An asparagine on a helical stretch of maize PYRD, a chloroplast riboflavin biosynthesis protein, was the most distinctive residue of this site. The starting nanobody hydrogen-bonded to both its side chain and its backbone. All structures and binding effects described here were computed, and none was measured.

Target sequence: PRLAAGALSGRCQAQAAGDLDDAHYMRRCVELARKAAGHTSPNPMVGCVIVRDGRVVGEGFHPKAGQPHAEVFALRDAGNLAENATAYVSLEPCNHYGRTPPCTEALINAKVKEVVVGMTDPNPIVASKGIEKLQGAGISVRVGVEEALCRKLNEAYIHRMLTGKAFATLRATLSMNGIITNQIGKGADQSGGYYSQLMKEYDGVIISSDLAKMSALPLSREAGTNQPLCIIIAQGESSRLHIPSLSQEHASRAIVLADSPVTVEPAGVEVAVFRQIDLESILQLLAQRGLCSVLVDFREAGESFASLLNDFQEDKLVQKVVVEVLPFWLASDGLSNLAFGGSQSFPLKNLELRDVNGSVLLEGYV

Starting nanobody: EVQLVESGGGLVQPGRSLTLSCAASGFTFSEYTMGWYRQAPGKQRELVAVINKGITLYADSVKGRFTISRDNAKNSIYLQMNSLRPEDTALYYCAYKGYEITGAKYKYLDYWGQGTQVTVSS

Co-folded model of the target and the binder:
């Protein structure tokens, strides 16, 4: 029991409570940051909490690209109480001059006593410069509180910064007996469902031309959401592709990547033609267009689309896998499984599961 | 031009009460945290009370004796000081220190009144 282990030492209990307080406030920064999911790309999601005398006196998050950073909103919220306070921030404060002063200057001008940082900036050009600026101004800085959680919050941003490539997730659906299915779970694509949430969180979604011809394009049903760019893969396609769910007014929501010239209806949909379509080339193109994260939605996939994924297990093509297991046992004459290239088996890392409206959602890292 | 004007100070006996007022012009209170500060001779300026959207916070030395309030229609804040003690003797200021955000831009604001003297002695 806790009391028996530390009951006789006030300093030990005070130290343990202080450590728990740090983690609590940093987790709150992460919660605040998530309010901007889907709105900040290419910027990371960041939250900030200002604490004075053991009380939260200000909170803020970065709401979208082009707006002030989390620290400024938290300092505005704290007002007069920011002086001599501790500022918790999930990512190292920026120290770059642009059209506005950097966040380090904002914290210094407010005369905060201490800054607690979840993680340093992953960009090697600027790493530690914010921390050094604060320390040079006499502000105490501590780093690494809930660092793993802060890194997971911005895994796509970190991947893009370190590799220059978009973070890629493969999503698929299986029956209980392991058969790949085109169905998604009941309610998953409605507001609050996991599929709707995924569409909010990713800059782009890669789908087959068959899905585009047969169904509405993937979208989020979360309020106020920026919709992902739909990347439609047209391999072996006839000279014409009709996307019935897409109006000409919204043609910019989709791009068609094809292996031969194709006329797309509605007019205005961008078409890019490749001699040979492979996942690496797609991810490079999308990164060049500013996408930090993409979801490969494995539905209505013929052999051509499936072969695109033969290479995914190479170290840099897909980082995360999301599998929904439906509560059905499907009739089948044989075995089927996802055939995603490569000749080697590998374990997924950090596997997590949760119940989603009667289905099981499995997530893991490649 | 932003102006913050304090009033209501004076000489009072220990145990008595006083109400300080701060009126603002050129500045809209309802969107900002406002505070009362005090500075005794030879001491540093210290926070006394803060009000933000109905949430109040007090220095330990005045908790239970002082009450901060806001009247947005008069663009004013008040400090009700009860059970005054000689150690409450100080020059009292109202102030805002913080950030204004306009779209993508922000700037630091540091607005102070001239202060009103409170002296508590027998």
């Amino acid at each position: 029991p806790r009391l028996a282990a530390g009951a006789l030492s006030g300093r030990c209990q005070a130290q343990a409570a202080g450590d728990l307080d740090d983690a609590h406030y940093m987790r709150r920064c992460v919660e605040l940051a998530r309010k901007a999911a889907g709105h900040t790309s290419p910027n990371p999601m960041v939250g900030c909490v200002i604490v004075r005398d053991g009380r939260v006196v200000g909170e803020g998050f970065h709401p979208k690209a082009g707006q002030p950073h989390a620290e400024v909103f938290a300092l505005r919220d704290a007002g007069n109480l920011a002086e001599n306070a501790t500022a918790y921030v999930s990512l190292e404060p920026c120290n770059h001059y642009g059209r506005t002063p950097p966040c380090t200057e904002a914290l210094i001008n407010a005369k905060v006593k201490e800054v607690v940082v979840g993680m340093t900036d992953p960009n090697p050009i600027v790493a530690s410069k914010g921390i050094e600026k604060l320390q040079g101004a006499g502000i105490s800085v501590r780093v690494g509180v809930e660092e793993a959680l802060c890194r997971k919050l911005n895994e796509a941003y970190i991947h893009r910064m370190l590799t220059g490539k978009a973070f890629a997730t493969l999503r698929a659906t299986l029956s209980m007996n392991g058969i790949i299915t085109n169905q998604i779970g009941k309610g998953a694509d409605q507001s609050g469902g996991y599929y709707s949430q995924l569409m909010k969180e990713y800059d782009g979604v890669i789908i087959s031309s068959d899905l585009a011809k047969m169904s509405a394009l993937p979208l989020s049903r979360e309020a106020g959401t920026n919709q992902p760019l739909c990347i439609i893969i047209a391999q072996g396609e006839s000279s014409r592709l009709h996307i019935p769910s897409l109006s000409q007014e919204h043609a910019s929501r989709a791009i068609v990547l094809a292996d031969s010239p194709v006329t797309v209806e509605p007019a205005g949909v961008e078409v890019a033609v490749f001699r040979q379509i492979d996942l690496e080339s797609i991810l490079q193109l999308l990164a060049q267009r500013g996408l930090c994260s993409v979801l490969v939605d494995f539905r209505e996939a013929g052999e051509s689309f499936a072969s695109l994924l033969n290479d995914f297990q190479e170290d840099k093509l897909v980082q995360k896998v999301v599998v929904e297991v439906l509560p059905f046992w499907l009739a089948s004459d044989g075995l089927s499984n996802l055939a995603f290239g490569g000749s080697q088996s590998f374990p997924l890392k950090n596997l997590e599961l949760r119940d989603v409206n009667g289905s099981v959602l499995l997530e893991g890292y490649v | 031009e932003v102006q913050l004007v304090e009033s209501g100070g004076g000489l009072v006996q220990p145990g008595r009460s006083l109400t300080l007022s701060c009126a603002a012009s050129g500045f809209t209170f309802s969107e900002y945290t406002m505070g009362w500060y005090r500075q005794a001779p030879g001491k540093q300026r210290e926070l006394v009370a803060v009000i933000n959207k109905g949430i109040t916070l007090y220095a330990d030395s005045v908790k239970g004796r002082f009450t901060i309030s806001r009247d947005n229609a008069k663009n004013s804040i008040y400090l009700q000081m009860n059970s005054l003690r000689p150690e409450d003797t100080a020059l009292y200021y109202c102030a805002y220190k913080g950030y204004e955000i306009t779209g993508a831009k922000y700037k630091y604001l540091d607005y102070w009144g001239q202060g009103t003297q409170v002296t508590v002695s027998s």

Numbering runs sequentially along each chain, with no antibody scheme. The asparagine, target Asn80, met binder Tyr37 and Lys97, while binder Val50 and Leu57 in CDR2 rested against neighbouring Leu81. From CDR3, Tyr99, Ile101 and Tyr106 covered a patch around target Pro68, Val72 and Arg76.

## Mutant 1: Thr33 to Gly, Tyr106 to Leu

Changing binder Thr33 to Gly and Tyr106 to Leu gave a far poorer predicted binder than the start. Thr33 in CDR1 had lain against target Gly79. Tyr106 had covered target Pro68, Val72, Thr100 and Pro101, and hydrogen-bonded to the Pro101 backbone. Leucine has neither the ring nor the hydroxyl for that role, but the mutant could not be placed reliably, and either replacement might have been responsible.

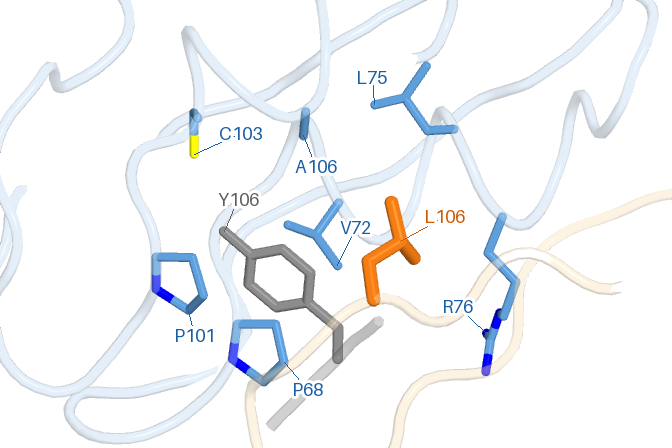
Binder Tyr106 to Leu, with the old side chain gray, the new one orange, and target residues including Pro68, Val72 and Pro101 blue. Only one of the repeated predictions is pictured each time, with dashes for its possible hydrogen bonds; the text counts only contacts that most of the models share.

## Mutant 2: Gly103 to His, Tyr106 to Leu

Pairing Gly103 to His with Tyr106 to Leu also came out far behind the start in the prediction. Binder Gly103 had only grazed target Gln67 and Pro68, and the mutant had no trustworthy binding geometry. The shared loss of Tyr106 was the natural suspect, although that replacement was never tested alone.

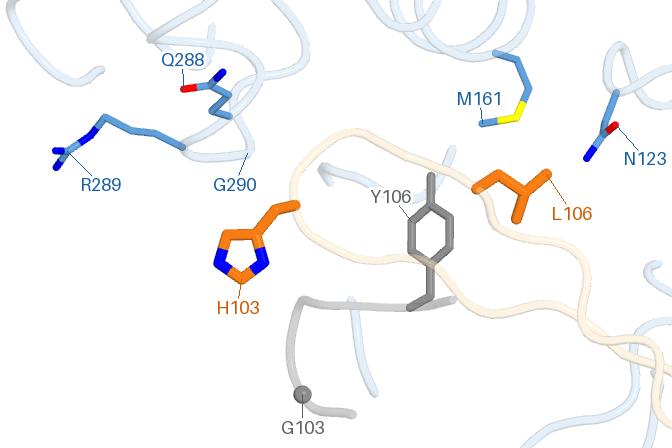
Tyr106 to Leu and Gly103 to His, with the old binder overlaid on the new pose near target Asn123, Met161 and Arg289.

## Mutant 3: Thr33 to Ser, Ala104 to Thr

With Thr33 to Ser and Ala104 to Thr, the nanobody outperformed the start in silico. Ser33 kept the contact with target Gly79 and also fitted against Asn80, hydrogen-bonding to its backbone and side chain. Thr104 settled on target Gly66, which alanine had merely brushed. Binder Asn52 gained a bond to the target Ala78 backbone, and binder Tyr108 reached target Asn109. Both replacements went forward as the current lead, with their separate contributions unresolved.

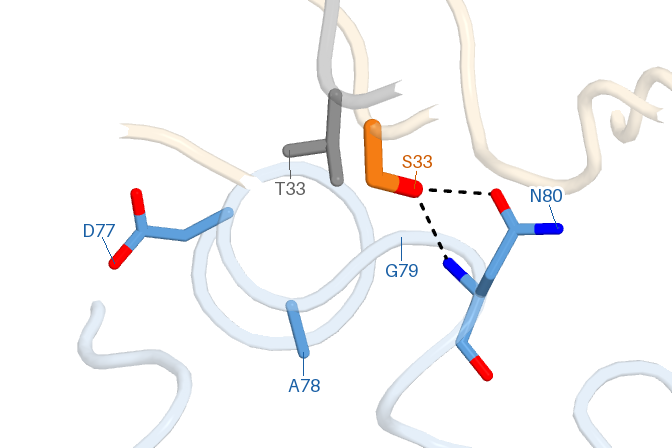
Thr33 to Ser beside target Asp77, Ala78, Gly79 and Asn80.

## Mutant 4: Val50 to Gly

Binder Val50 to Gly came out about level with the current lead in the prediction and was not kept. Valine had touched target Asn80 and Leu81, whereas glycine hardly reached Leu81. Binder Leu57 picked up target Val57, perhaps offsetting losses that included the bond from binder Asn52 to target Ala78.

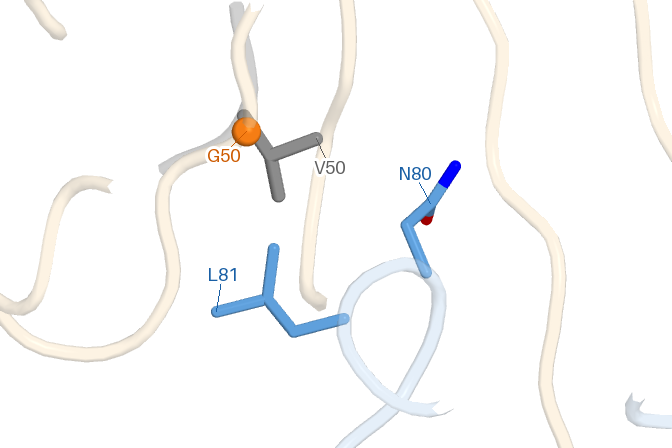
Val50 to Gly beside target Asn80 and Leu81.

## Mutant 5: Ser33 to Thr

Returning binder Ser33 to Thr was expected to give a weaker binder than the current lead. Threonine still hydrogen-bonded to target Asn80 but no longer packed against it, and the bond to target Ala78 disappeared. Because binder Thr104 remained, this comparison isolated a preference for serine, probably because threonine's extra methyl hindered a close fit.

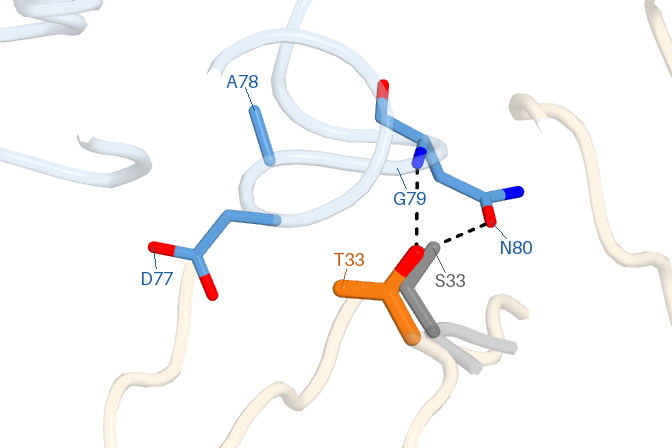
Ser33 to Thr near target Gly79 and Asn80.

## Mutant 6: Val50 to Glu

Binder Val50 to Glu underperformed the current lead in silico. Glutamate retained contact with target Asn80 and Leu81 and added a hydrogen bond to Asn80, but binder Ser33 lost its hold on that residue. Binder Glu31 also came close to the similarly charged target Asp77. The new bond apparently did not repay these costs.

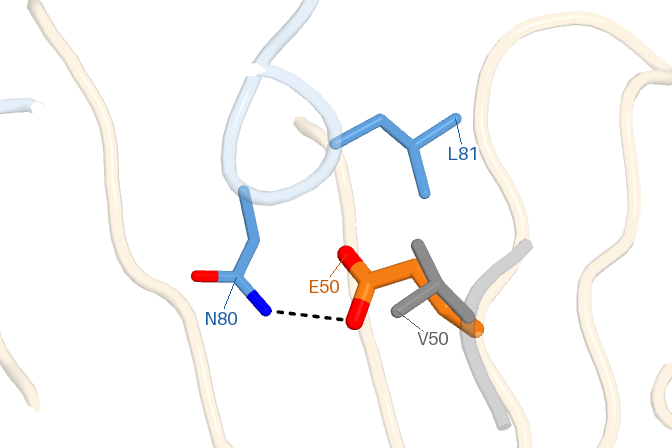
Val50 to Glu with target Asn80 and Leu81.

## Mutant 7: Val50 to Ala

Binder Val50 to Ala came out ahead in the prediction and joined the current lead. Alanine stayed against target Leu81 while withdrawing from Asn80, and binder Tyr108 lost its packing on target Asn109. A methyl group plausibly offered the best compromise, supplying contact that glycine lacked while leaving Asn80 more room than valine or glutamate did.

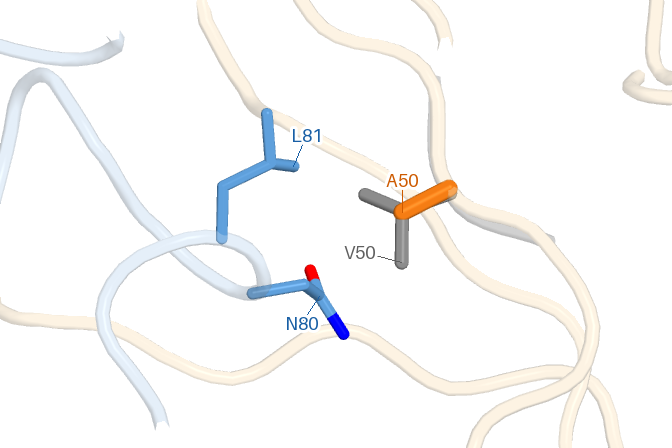
Val50 to Ala next to target Asn80 and Leu81.

## Mutant 8: Tyr99 to Asp

Binder Tyr99 to Asp produced a far poorer predicted binder than the current lead. The tyrosine had lain across target Leu75, Arg76 and Ala106, bonding to the Ala106 backbone. No dependable pose emerged for the mutant. A short, charged side chain presumably could not stand in for a ring on this largely nonpolar surface.

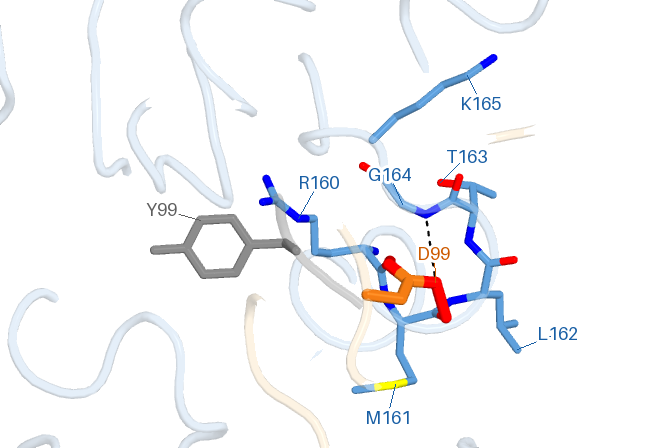
Tyr99 to Asp, with the old binder overlaid on the new pose near target Arg160, Met161 and Lys165.

## Mutant 9: Ile55 to Gln

Binder Ile55 to Gln roughly matched the current lead in silico, so isoleucine stayed. This CDR2 position gave up nonpolar contact with target Val57 and Leu81 for a hydrogen bond to the Val56 backbone, seemingly an even exchange.

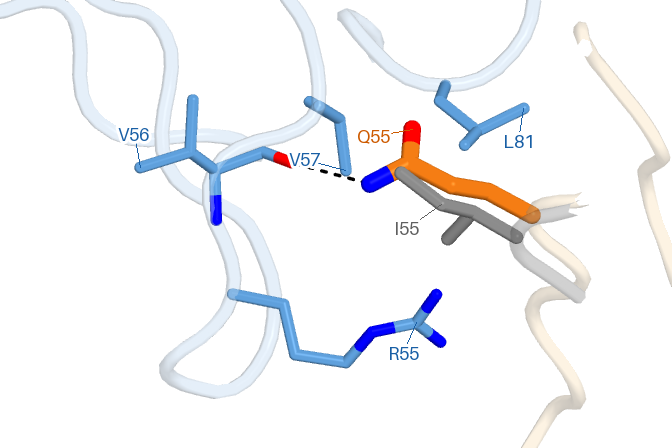
Ile55 to Gln near target Val56, Val57 and Leu81.

## Mutant 10: Ile55 to Asp

Binder Ile55 to Asp was expected to bind about as well as the current lead and was not retained. Aspartate kept contact with target Val57 and formed a salt bridge with target Arg55. However, the bridge between binder Lys53 and target Asp77 vanished, which may have cancelled the benefit.

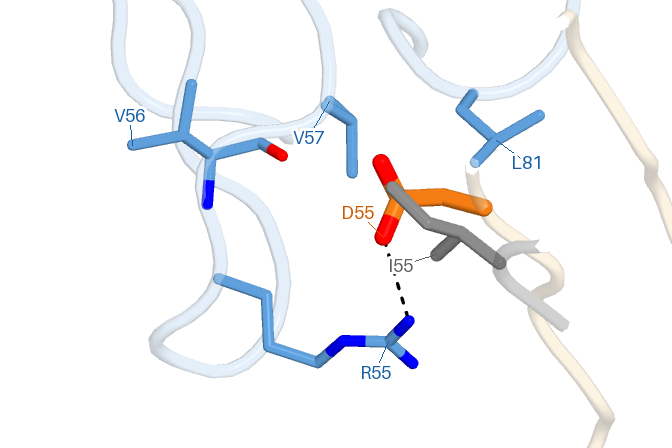
Ile55 to Asp near target Arg55 and Val57.

## Mutant 11: Ile55 to Asn

Binder Ile55 to Asn yielded a better predicted binder, which became the current lead. Asparagine bonded to the target Val56 backbone while still touching Val57, and binder Asn52 gained a bond to the Val57 backbone. The salt bridge to target Asp77 was lost here too. A short, neutral amide seemed to suit this strand, though the contacts did not fully explain its edge over glutamine and aspartate.

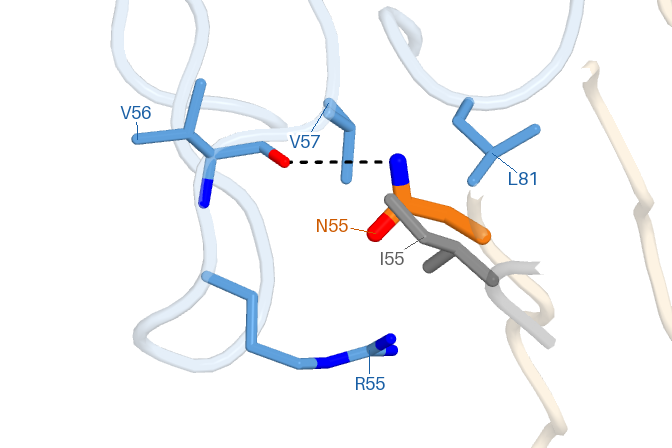
Ile55 to Asn alongside target Arg55, Val56 and Val57.

## Mutant 12: Gly35 to Gln

Binder Gly35 to Gln fell far behind the current lead in the prediction. Glycine had scarcely met target Asn80, whereas glutamine pressed against it. Binder Ser33 lost its bonds to Asn80 and its contact with target Gly79. The added bulk probably disrupted that fit, and a new salt bridge from binder Glu31 to target Arg76 did not rescue it.

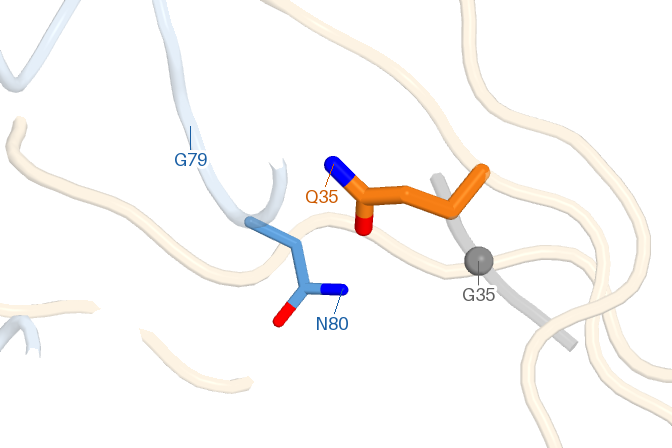
Gly35 to Gln beside target Gly79 and Asn80.

## Mutant 13: Asn55 to Gln, Tyr108 to His

Together, binder Asn55 to Gln and Tyr108 to His left predicted binding essentially unchanged, and neither went forward. Gln55 preserved the contacts with target Val56 and Val57. His108 nestled against target Asn109 and bonded to its backbone, where tyrosine had made only slight contact. Two neutral effects could not be distinguished from opposing ones.

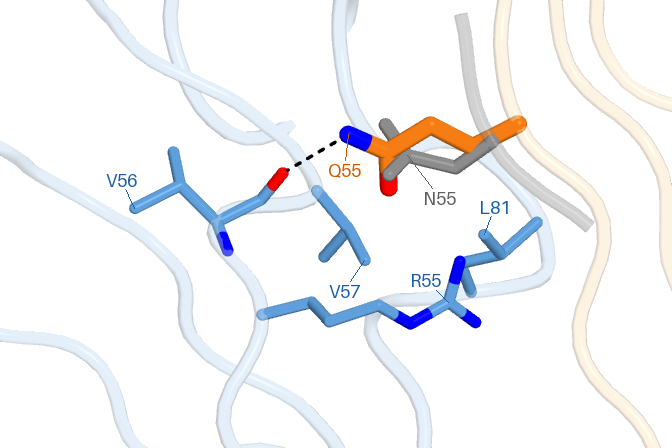
Asn55 to Gln near target Val56 and Val57.

## Mutant 14: Lys97 to Thr

Binder Lys97 to Thr performed on a par with the current lead in silico, and lysine stayed. Threonine kept the backbone bonds to target Asn80 and added a side-chain bond. It lost the salt bridge with target Glu83 but also removed a positive charge near target Lys111, so the effects may have balanced.

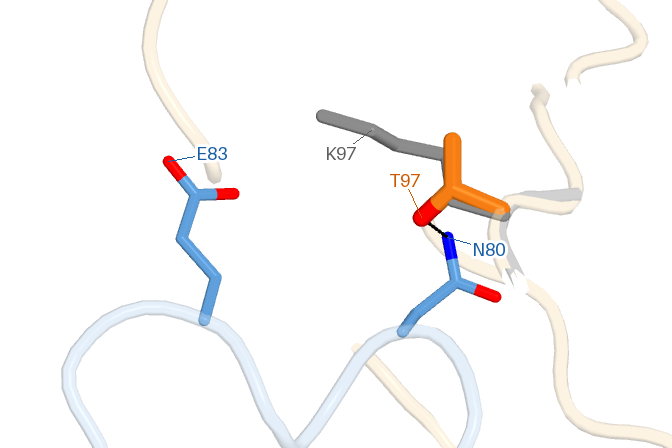
Lys97 to Thr with target Asn80 and Glu83.

## The overall best

Mutant 11 ranked highest and was a far better predicted binder than the start. It carried Thr33 to Ser, Val50 to Ala, Ile55 to Asn and Ala104 to Thr.

Final sequence: EVQLVESGGGLVQPGRSLTLSCAASGFTFSEYSMGWYRQAPGKQRELVAAINKGNTLYADSVKGRFTISRDNAKNSIYLQMNSLRPEDTALYYCAYKGYEITGTKYKYLDYWGQGTQVTVSS

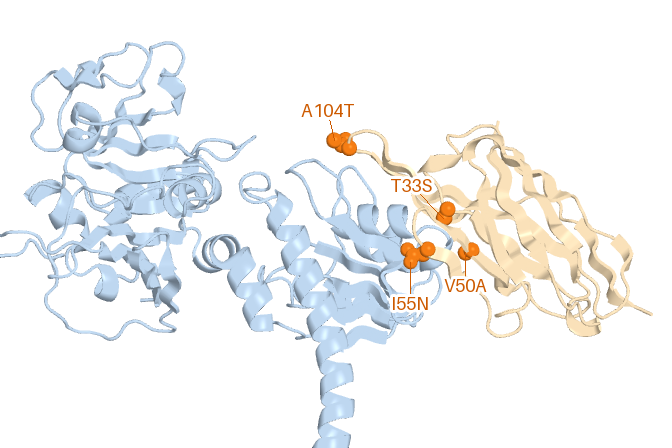
The final complex, with the target pale blue, the binder pale orange, and side chains that differ from the start as orange spheres.

## What this target wanted

The predictions favored surrounding target Asn80 with hydrogen bonds while leaving it room. On the binder, Ser33, Tyr37 and the backbones of Met34, Ala95 and Lys97 supplied the bonds, Gly35 left space, and Ala50 offered a small nonpolar contact to target Leu81. Along the target's Val56 and Val57 strand, they favored asparagine at binder position 55, while tolerating several alternatives.

On the patch around target Pro68, Val72 and Leu75, they favored keeping binder Tyr99 and probably Tyr106, each combining ring packing with a bond to the target backbone. Binder Ile101 shared that patch but was never varied. The predictions disfavored bulk at binder position 35, threonine in place of serine at 33, and acidic side chains at 50 or 99. New polar contacts tended not to pay when they came at the expense of the fit around target Asn80.